Binder design notes: DUF362 domain-containing protein

The target is a bacterial DUF362 domain-containing protein, and the sequence used here may be one domain of it. The binder is an 84-residue minibinder. All structures and outcomes below are computed, and none of them is a laboratory measurement of binding.

Target sequence: MEKEPVEVKIVTKCPPHGRCKMYSSVVWLIISTFRNVKISIIPSDFRGKDDPDGPCVIVNGEDIEPSNTIYVSGEDFINKLNAAGAIPYDGVSPDASVFDDIIEKCLE

Starting design: QKFPFIRELLEKNKAIIGRLLLYFSATGISEETLKKGEKKAVKLLLNGADAVDEEPVIDFESNKKIIISIKSDGTIVFTFELVN

Modelled complex:
């Protein structure tokens, strides 16, 4: 696991609205928080044969199921990334509230 | 052939190319940077239809990099990297 990066794929509509915009908005936060994550956005209209229609977040081939909301929350991101073996940068503590602040701005 | 169909679609629908770049906007990249990247991405997509995994790269600001991959099956992937 540590030899290869954790792969995150986000399948979204174009243009991204709703959950698609929420997930797109945290891309830089994820890779600035965890040092071993490769992250990609795949437009649903141009997705691969085995990719779901989205909106969804896929970590190492497994969809993140929202635990408490209809969208993947900051806690859901962090828990799934940790379970997949994502490693924060030295001195960085992943913070669900930071993720949620960004995600929830997209509700407006 | 899949590539000729995709190229024709992109050429007929310039708005689709612009809408693809809206992902960059949703990630917080400035509008000025997106305008520079849009012109480059449009040129690369229209001219490099058979560019498989050799990725046009849109460099944004000092440390943000977006790699555009167009797979042989027509899949489009935007990979996001931070470089130091």
């Amino acid at each position: 696991m540590e030899k290869e990066p954790v792969e995150v794929k986000i399948v979204t509509k174009c243009p991204p609205h709703g959950r698609c915009k929420m997930y797109s908005s945290v891309v830089w936060l994820i890779i600035s928080t965890f040092r071993n994550v490769k992250i990609s956005i795949i437009p649903s209209d141009f997705r691969g044969k085995d990719d779901p229609d989205g909106p969804c977040v896929i970590v190492n081939g497994e969809d993140i199921e929202p635990s408490n909301t209809i969208y993947v929350s900051g806690e859901d991101f962090i828990n799934k990334l940790n379970a997949a073996g994502a490693i924060p940068y030295d001195g960085v503590s992943p913070d669900a509230s930071v993720f949620d602040d960004i995600i929830e701005k997209c509700l407006e | 052939q899949k590539f000729p169909f995709i190229r024709e679609l992109l050429e007929k629908n310039k708005a689709i190319i612009g809408r693809l770049l809206l992902y960059f906007s949703a990630t917080g990249i400035s509008e000025e940077t997106l305008k520079k990247g849009e012109k480059k991405a449009v040129k690369l997509l229209l001219n490099g239809a058979d560019a498989v995994d050799e990725e046009p790269v849109i460099d944004f600001e000092s440390n943000k990099k977006i790699i555009i991959s167009i797979k042989s099956d027509g899949t489009i992937v935007f990979t996001f990297e931070l470089v130091n």

In its modelled pose, the starting design uses two main surfaces. The first is helix 1, where the binder's Ile16, Arg19, Leu20 and Tyr23 meet the target's Phe46, Cys14, Pro43 and Pro16 in turn, and Thr27 hydrogen-bonds to the target's Trp28. The second is strand 3, which lies along the target strand running from Lys38 to Pro43. There the binder's Ile76, Phe78 and Phe80 pair backbone to backbone with the target's Phe46, Ile41 and Ile39, while their side chains cover Pro43, Phe46, Val27, Trp28 and Ile41. The binder's Leu82 extends this contact to the target's Trp28, Ile31 and Ser32, and Lys64 and Ile66 on strand 2 also rest on Trp28. The target site is thus largely greasy, with polar and charged loops at its edge.

The first design combines L22A on helix 1, K64Q on strand 2 and D73Q in a loop. Predicted affinity falls sharply, and the starting design remains the best design so far. Before the change, the binder's Lys64 lies against the target's Trp28, Asp73 only grazes Gly48, and Leu22 has no steady partner. Afterwards the model finds no placement it can trust, so there are no new contacts to read. The loss of greasy surface at Leu22 may contribute, but the three changes cannot be separated.

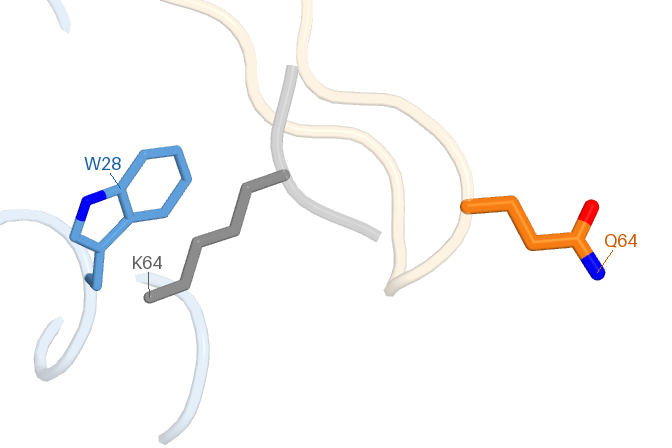
Close-up of K64Q beside the target's Trp28, with the old side chain in gray, the new one in orange and the target in blue, the variant being laid onto the earlier design's pose. The close-ups each come from a single predicted structure, whose polar contacts are dashed; the text follows the consensus of the predictions, so the two can differ.

The next design carries Y23W on helix 1 with F78E and E81R on strand 3. It is predicted to bind far worse and is not carried forward. In the best design so far, the binder's Tyr23 sits on the target's Pro16, Phe78 covers Pro43, and Glu81 makes slight contact with Trp28 and Ile31. No dependable pose survives the changes. A likely contributor is F78E, which puts a negative charge where an aromatic ring had covered a proline, though the design does not isolate it.

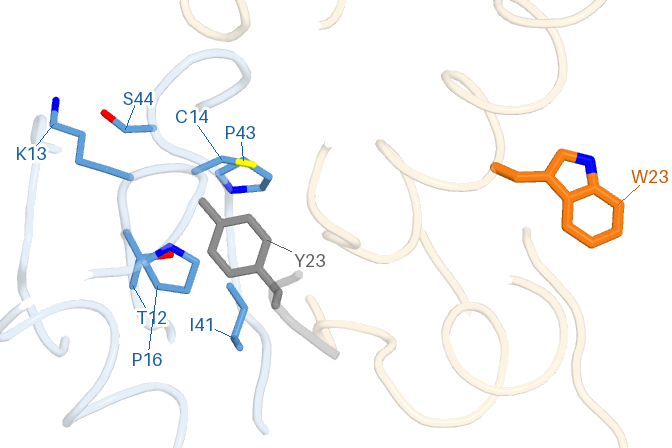
Close-up of Y23W, the variant laid onto the earlier design's pose, with the target's Thr12, Lys13, Cys14, Pro16, Ile41, Pro43 and Ser44.

R19Q and L20Q come together on helix 1. The modelled interface neither improves nor deteriorates to a meaningful degree, so the best design so far stays as it was. The binder's Arg19 had rested on the target's Cys14; Gln19 makes only light contact with Cys14, Pro15 and Pro16. Gln20 keeps Leu20's contact with Pro43 and adds a hydrogen bond to Thr12. That polar contact may offset the lost greasy surface.

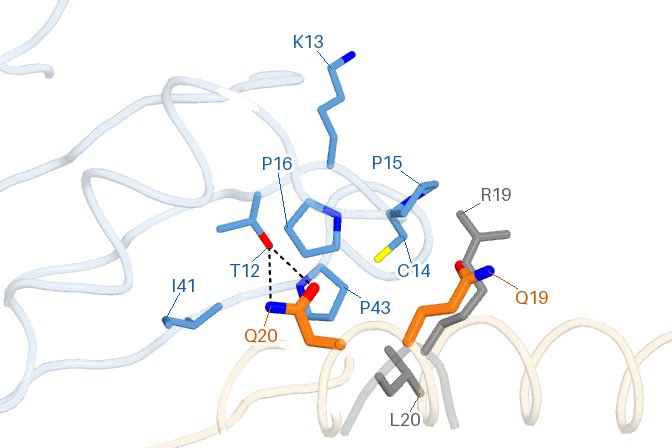
Close-up of L20Q and R19Q with the target's Thr12, Lys13, Cys14, Pro15, Pro16, Ile41 and Pro43.

L20F on helix 1 is then paired with F80R on strand 3. The pair is predicted to be very harmful, and the best design so far is kept. The binder's Phe80 had filled a greasy patch made by the target's Val27, Trp28 and Ile41, while Leu20 had covered Pro43. With both replaced, the model gives no reliable pose. Placing a charged arginine in that greasy patch is a probable cause, but L20F may also play a part.

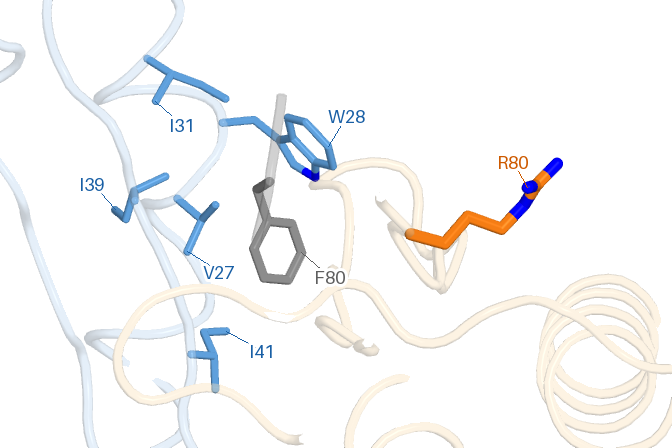
Close-up of F80R, the variant laid onto the earlier design's pose, with the target's Val27, Trp28, Ile31, Ile39 and Ile41.

Another design joins G37I and K40E on helix 2 with I76L on strand 3. Predicted affinity rises, and all three changes are carried forward. Leu76 keeps the contacts of Ile76: it covers the target's Pro43 and Phe46 and pairs with Phe46 through its backbone. Residues 37 and 40 touch nothing on the target before or after. Elsewhere, the binder's Leu45 now reaches Phe46, Phe60 reaches Trp28, and Tyr23 hydrogen-bonds to the backbone of Pro16. These gains fit the result, but the contacts do not show which change brings them.

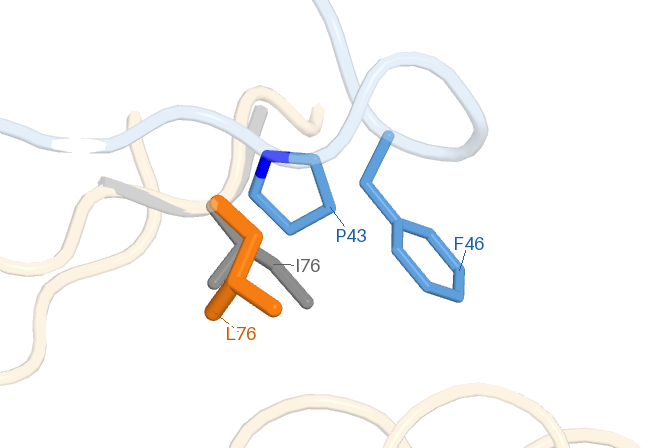
Close-up of I76L with the target's Pro43 and Phe46.

R19Y on helix 1 and L76R on strand 3 are tried next. This design is expected to bind far worse, so neither change is kept. Before it, the binder's Arg19 rests on the target's Pro15, and Leu76 covers Pro43 and Phe46. Afterwards there is no trustworthy pose. L76R exchanges a greasy side chain for a charged one against a proline and a phenylalanine, which probably hurts, while the effect of R19Y remains unknown.

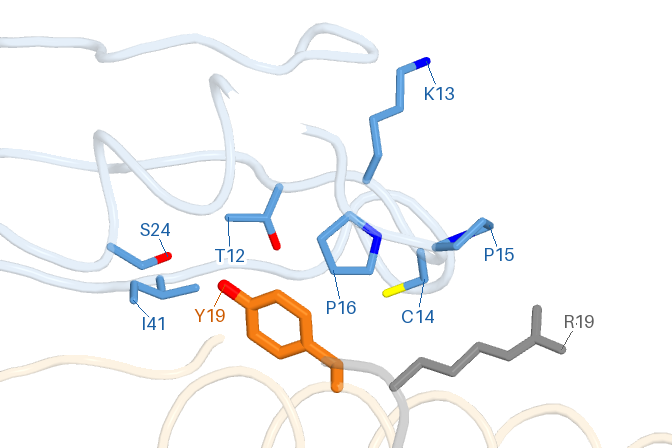
Close-up of R19Y, the variant laid onto the earlier design's pose, with the target's Thr12, Lys13, Cys14, Pro15, Pro16, Ser24 and Ile41.

F24W on helix 1 joins F78H and L82V on strand 3. The modelled interface deteriorates badly, and the best design so far is unchanged. The binder's Phe24 had touched the target's Ile41, Phe78 had covered Pro43, and Leu82 had spanned Trp28, Ile31 and Ser32. None of these contacts can be placed with confidence afterwards. Histidine is more polar than phenylalanine, and valine is shorter than leucine, so both strand changes may cost greasy contact.

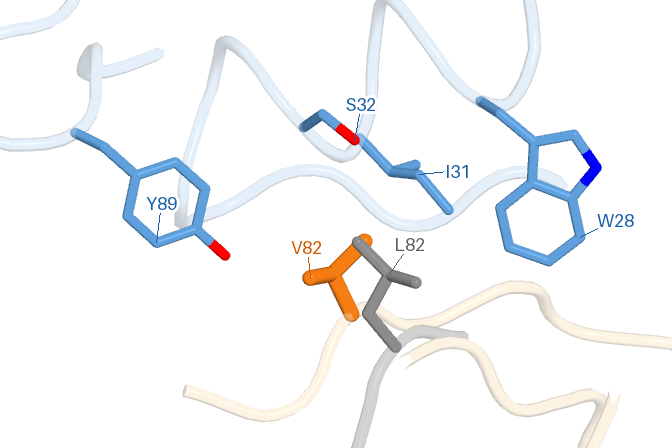
Close-up of L82V with the target's Trp28, Ile31, Ser32 and Tyr89.

V77L and E81S both fall on strand 3. Together they are predicted to bind better, and both are carried forward. The binder's Val77 had touched the target's Ile42; the longer Leu77 reaches Ser40 as well. Residue 81 keeps its slight contact with Trp28 and Ile31. The extra reach of leucine is a reasonable explanation, although E81S also removes a negative charge. In the same model, the binder's Lys2 hydrogen-bonds to the backbone of Arg47, and Leu9 meets Phe46.

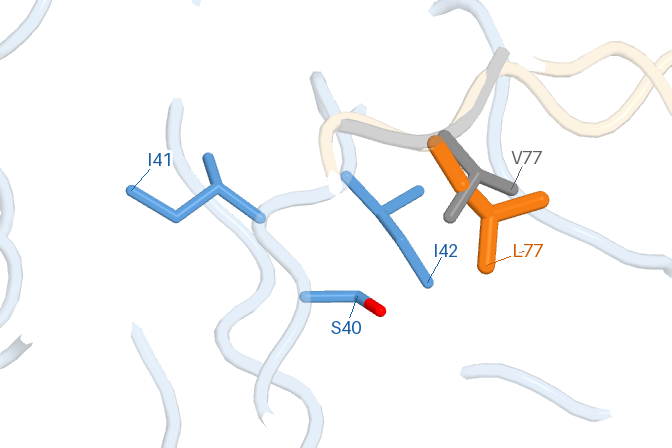
Close-up of V77L with the target's Ser40, Ile41 and Ile42.

The following design has T27S on helix 1, I29V in the loop after it, and L76I, which restores the starting residue on strand 3. Predicted affinity drops steeply, and the best design so far stands. The binder's Thr27 had touched and hydrogen-bonded to the target's Trp28, and Ser27 has no steady contact at all. Val29 also loses Ile29's light touch on Trp28, and Ile76 keeps Phe46 but not Pro43. Weaker cover of Trp28 by smaller side chains may explain much of the fall.

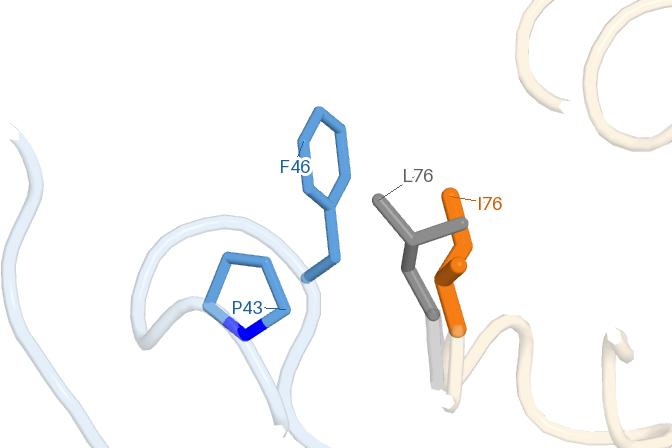
Close-up of L76I with the target's Pro43 and Phe46.

K2F near the start of the chain, I17T on helix 1 and F78T on strand 3 make up another design. It is predicted to bind much worse and is set aside. The binder's Lys2 had hydrogen-bonded to the backbone of the target's Arg47, Ile17 had touched Phe46, and Phe78 had covered Pro43 and paired with Ile41. All three positions lose their steady contacts as the binder moves to a different pose. A new salt bridge from the binder's Arg19 to Asp45 does not make up for this. Both threonines offer less greasy surface than the residues they replace, a likely part of the cause.

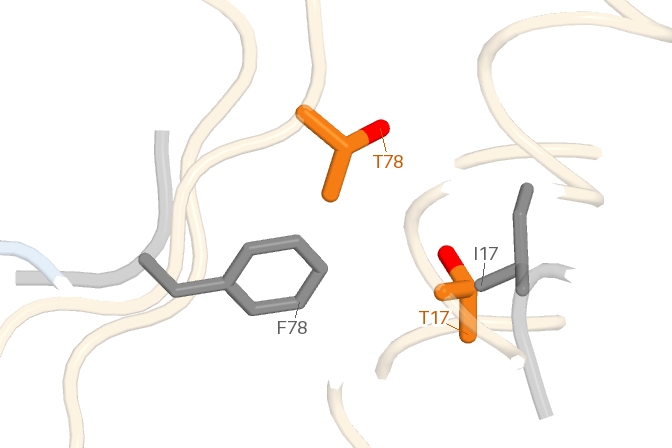
Close-up of F78T and I17T, the old binder laid onto the new pose, with no target residue close enough to be drawn.

Y23F on helix 1 is combined with F80L on strand 3. The combination is expected to hurt badly, and neither change is retained. The binder's Tyr23 had met the target's Pro16 and Lys21; Phe23 instead contacts Thr12, Ser24 and Ile41 in a shifted pose. Leu80 keeps every listed contact of Phe80, including the backbone pairing with Ile39. The local contacts therefore do not explain the size of the fall, though the shift does cost contacts made by Lys2 and Leu9.

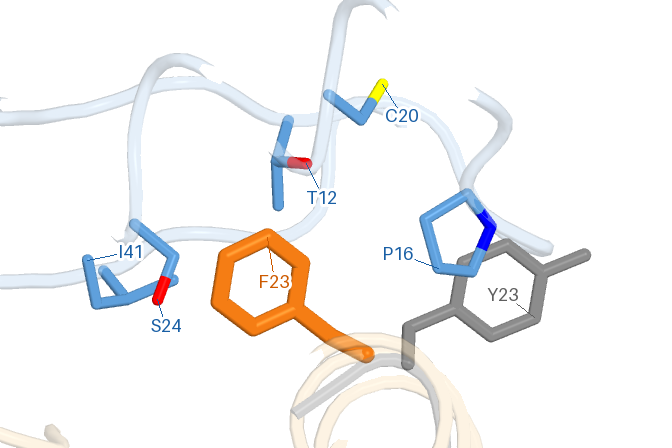
Close-up of Y23F, the old binder laid onto the new pose, with the target's Thr12, Pro16, Cys20, Ser24 and Ile41.

Y23V and T27M are both on helix 1. The modelled interface improves, and the two changes join the best design so far. Val23 keeps the contact with the target's Pro16 but gives up Lys21. Met27 loses Thr27's hydrogen bonds to Trp28, yet it spreads over Ser24, Val27, Trp28 and Ile41. The likely gain is this wider greasy contact, which appears to outweigh the lost hydrogen bonds and the contacts given up by Lys2 and Leu9.

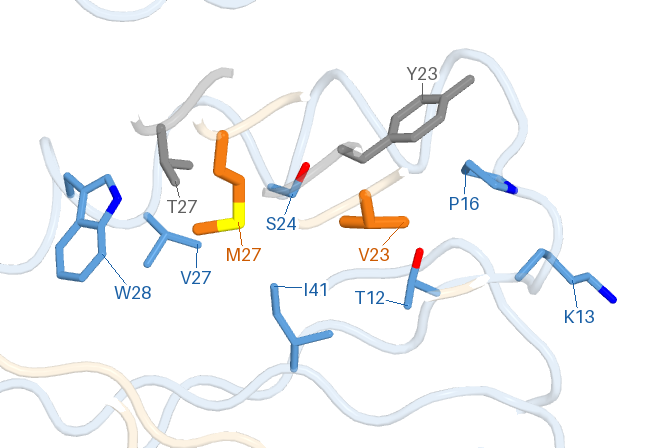
Close-up of Y23V and T27M with the target's Thr12, Lys13, Pro16, Ser24, Val27, Trp28 and Ile41.

L20Q and L22E on helix 1 are tested with L44V on helix 2. Predicted affinity falls by a large margin, and the best design so far does not change. Gln20 hydrogen-bonds to the backbone of the target's Ile41 but loses Leu20's contacts with Cys14 and Pro43. Glu22 gives up Pro16 and makes only slight contact with Cys14, while residue 44 touches nothing in either model. The pose also shifts. Losing two leucines from a greasy face probably matters, though L20Q was tolerated earlier alongside R19Q.

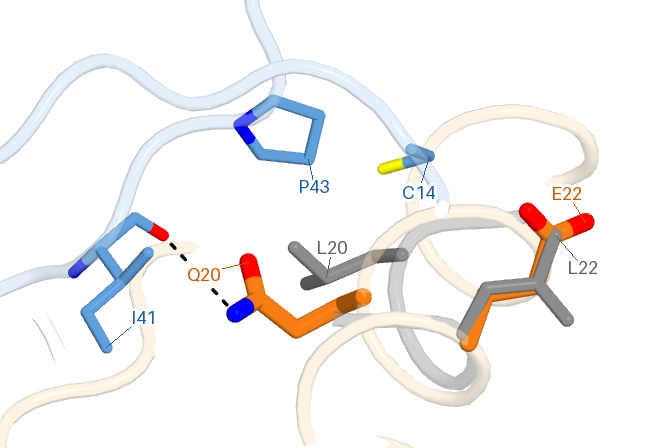
Close-up of L20Q and L22E, the old binder laid onto the new pose, with the target's Cys14, Ile41 and Pro43.

I16V on helix 1 comes with K36R on helix 2. This design is predicted to bind worse, and the best design so far is kept. The binder's Ile16 touches the target's Cys14, Asp45 and Phe46; the smaller Val16 holds the last two but no longer reaches Cys14. Residue 36 has no target contact before or after, so the shorter side chain at 16 is the more likely reason.

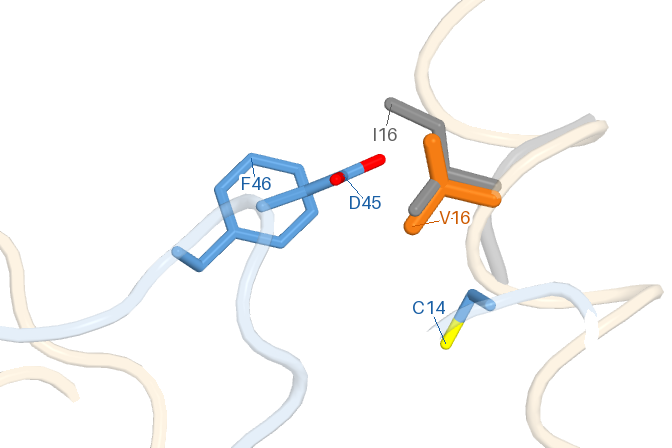
Close-up of I16V with the target's Cys14, Asp45 and Phe46.

F78Y and F80W exchange one aromatic residue for another at two places on strand 3. The design is predicted to be strongly harmful, and both phenylalanines stay. The binder's Phe78 covers the target's Pro43, and Phe80 fills the patch of Val27, Trp28 and Ile41. The model finds no firm pose for the pair of replacements. Both new side chains are larger, so a tight fit may be disturbed, but the contacts cannot say which one matters more.

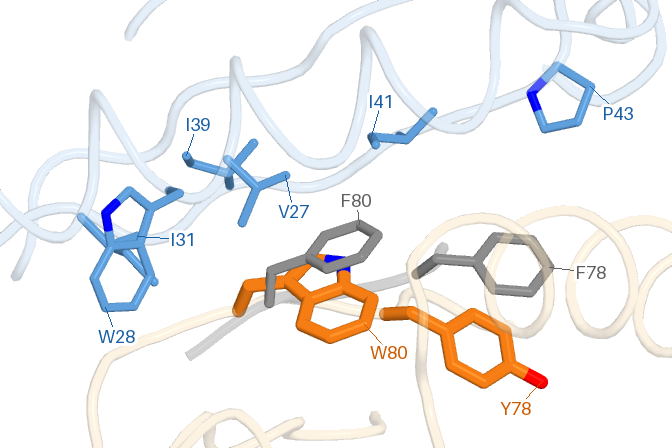
Close-up of F80W and F78Y with the target's Val27, Trp28, Ile31, Ile39, Ile41 and Pro43.

L20M on helix 1 is paired with T79R on strand 3. Predicted affinity is far lower, and neither change is carried forward. Met20 keeps the target's Pro43 and trades Cys14 for Ile41. Thr79 had touched Lys38 and hydrogen-bonded to Ser40, whereas Arg79 makes only faint contact with Ile39 and Ser40. Putting a positive charge near the target's Lys38 may be unfavorable, though L20M is not cleared of blame.

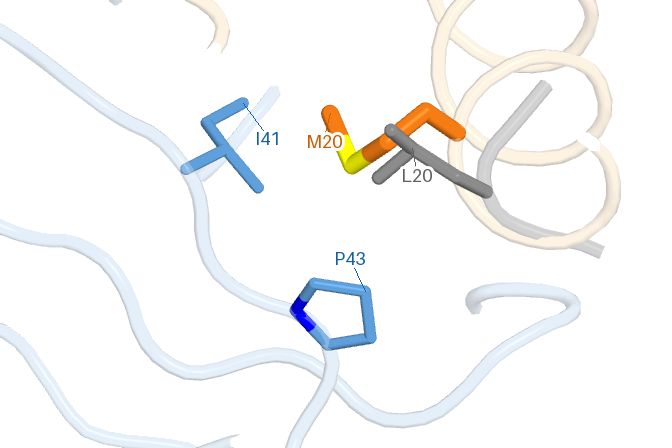
Close-up of L20M, the old binder laid onto the new pose, with the target's Ile41 and Pro43.

N13R and R19Q both lie on helix 1. The pair is predicted to be harmless, with no clear gain, so the best design so far remains in place. Arg13 makes a firmer contact with the target's Phe46 than Asn13 did, and Gln19 keeps Arg19's contacts with Cys14 and Pro15. The positive charge at 19 therefore seems unnecessary for these contacts.

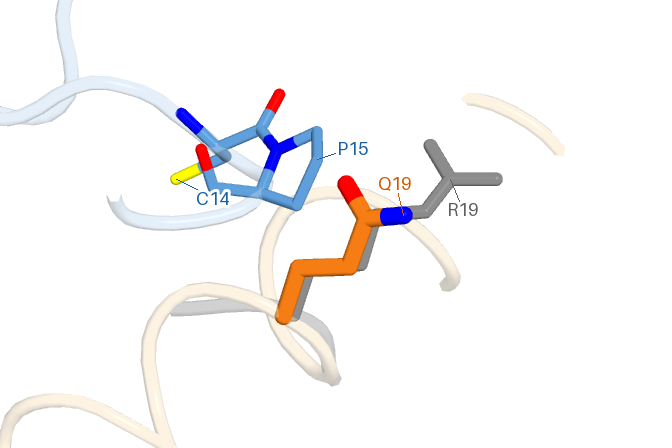
Close-up of R19Q with the target's Cys14 and Pro15.

L22E on helix 1 is tried with L34I on helix 2. The design is expected to bind worse, and Leu22 and Leu34 are retained. Glu22 still touches the target's Pro16 and adds a salt bridge with Lys21, while residue 34 has no target contact in either model. The binder's Phe24 does lose Ile41, but Phe78 gains it. The contacts do not clearly explain the decline; the new salt bridge is simply not enough to produce a predicted gain.

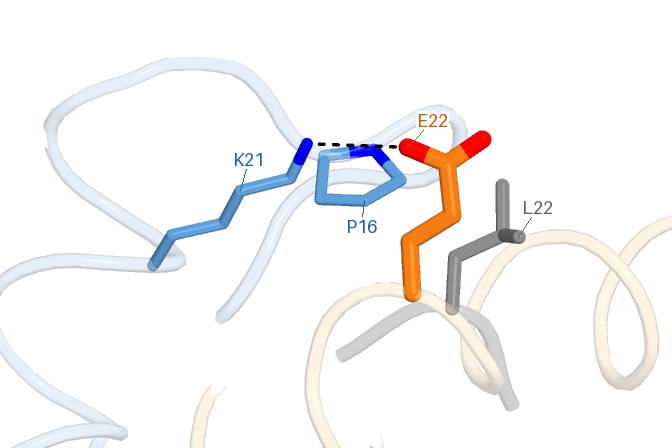
Close-up of L22E with the target's Pro16 and Lys21.

The best design overall is the one that adds Y23V and T27M to the earlier gains. Relative to the start it carries Y23V, T27M, G37I, K40E, I76L, V77L and E81S, and its predicted improvement over the start is large.

Final design: QKFPFIRELLEKNKAIIGRLLLVFSAMGISEETLKKIEKEAVKLLLNGADAVDEEPVIDFESNKKIIISIKSDGTLLFTFSLVN

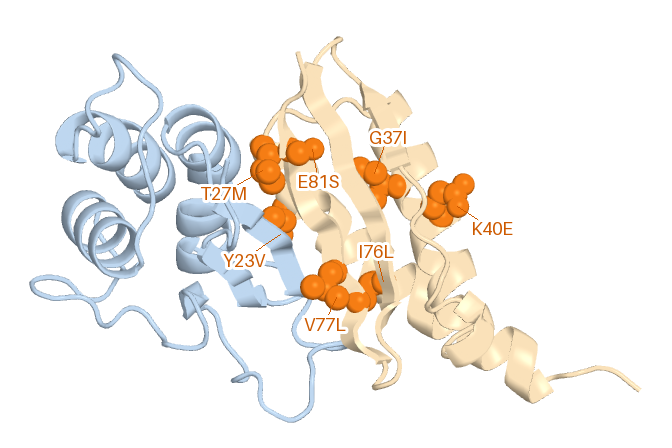
The whole final complex, with the target in pale blue, the binder in pale orange and the side chains that differ from the start as orange spheres.

What the predictions favor for this target is a continuous greasy surface on the binder, built from helix 1 and strand 3. On the strand, keep phenylalanine at 78 and 80: every design that replaced either was predicted to be far worse, although always with other changes present. Leucine suits 76 and 77, where it meets the target's Pro43 and Phe46, and Ser40 and Ile42. Leucine at 82 and threonine at 79 are also the safer choices, though their replacements were never tested alone.

On helix 1, the predictions favor methionine at 27 to cover the target's Trp28 and its neighbors, valine at 23 against Pro16, and isoleucine at 16 against Cys14, Asp45 and Phe46. Leucine is the safer residue at 20 and 22, although glutamine at 20 was tolerated once. Position 19 is more forgiving, since glutamine does about as well as arginine there.

Avoid placing charge against the target's greasy patch around Val27, Trp28, Ile41 and Pro43, and avoid trimming the side chains that cover it. A new hydrogen bond or salt bridge at the edge does not reliably repay lost greasy contact. Changes away from the interface, such as those at 37 and 40, may help too, but the contacts do not show how.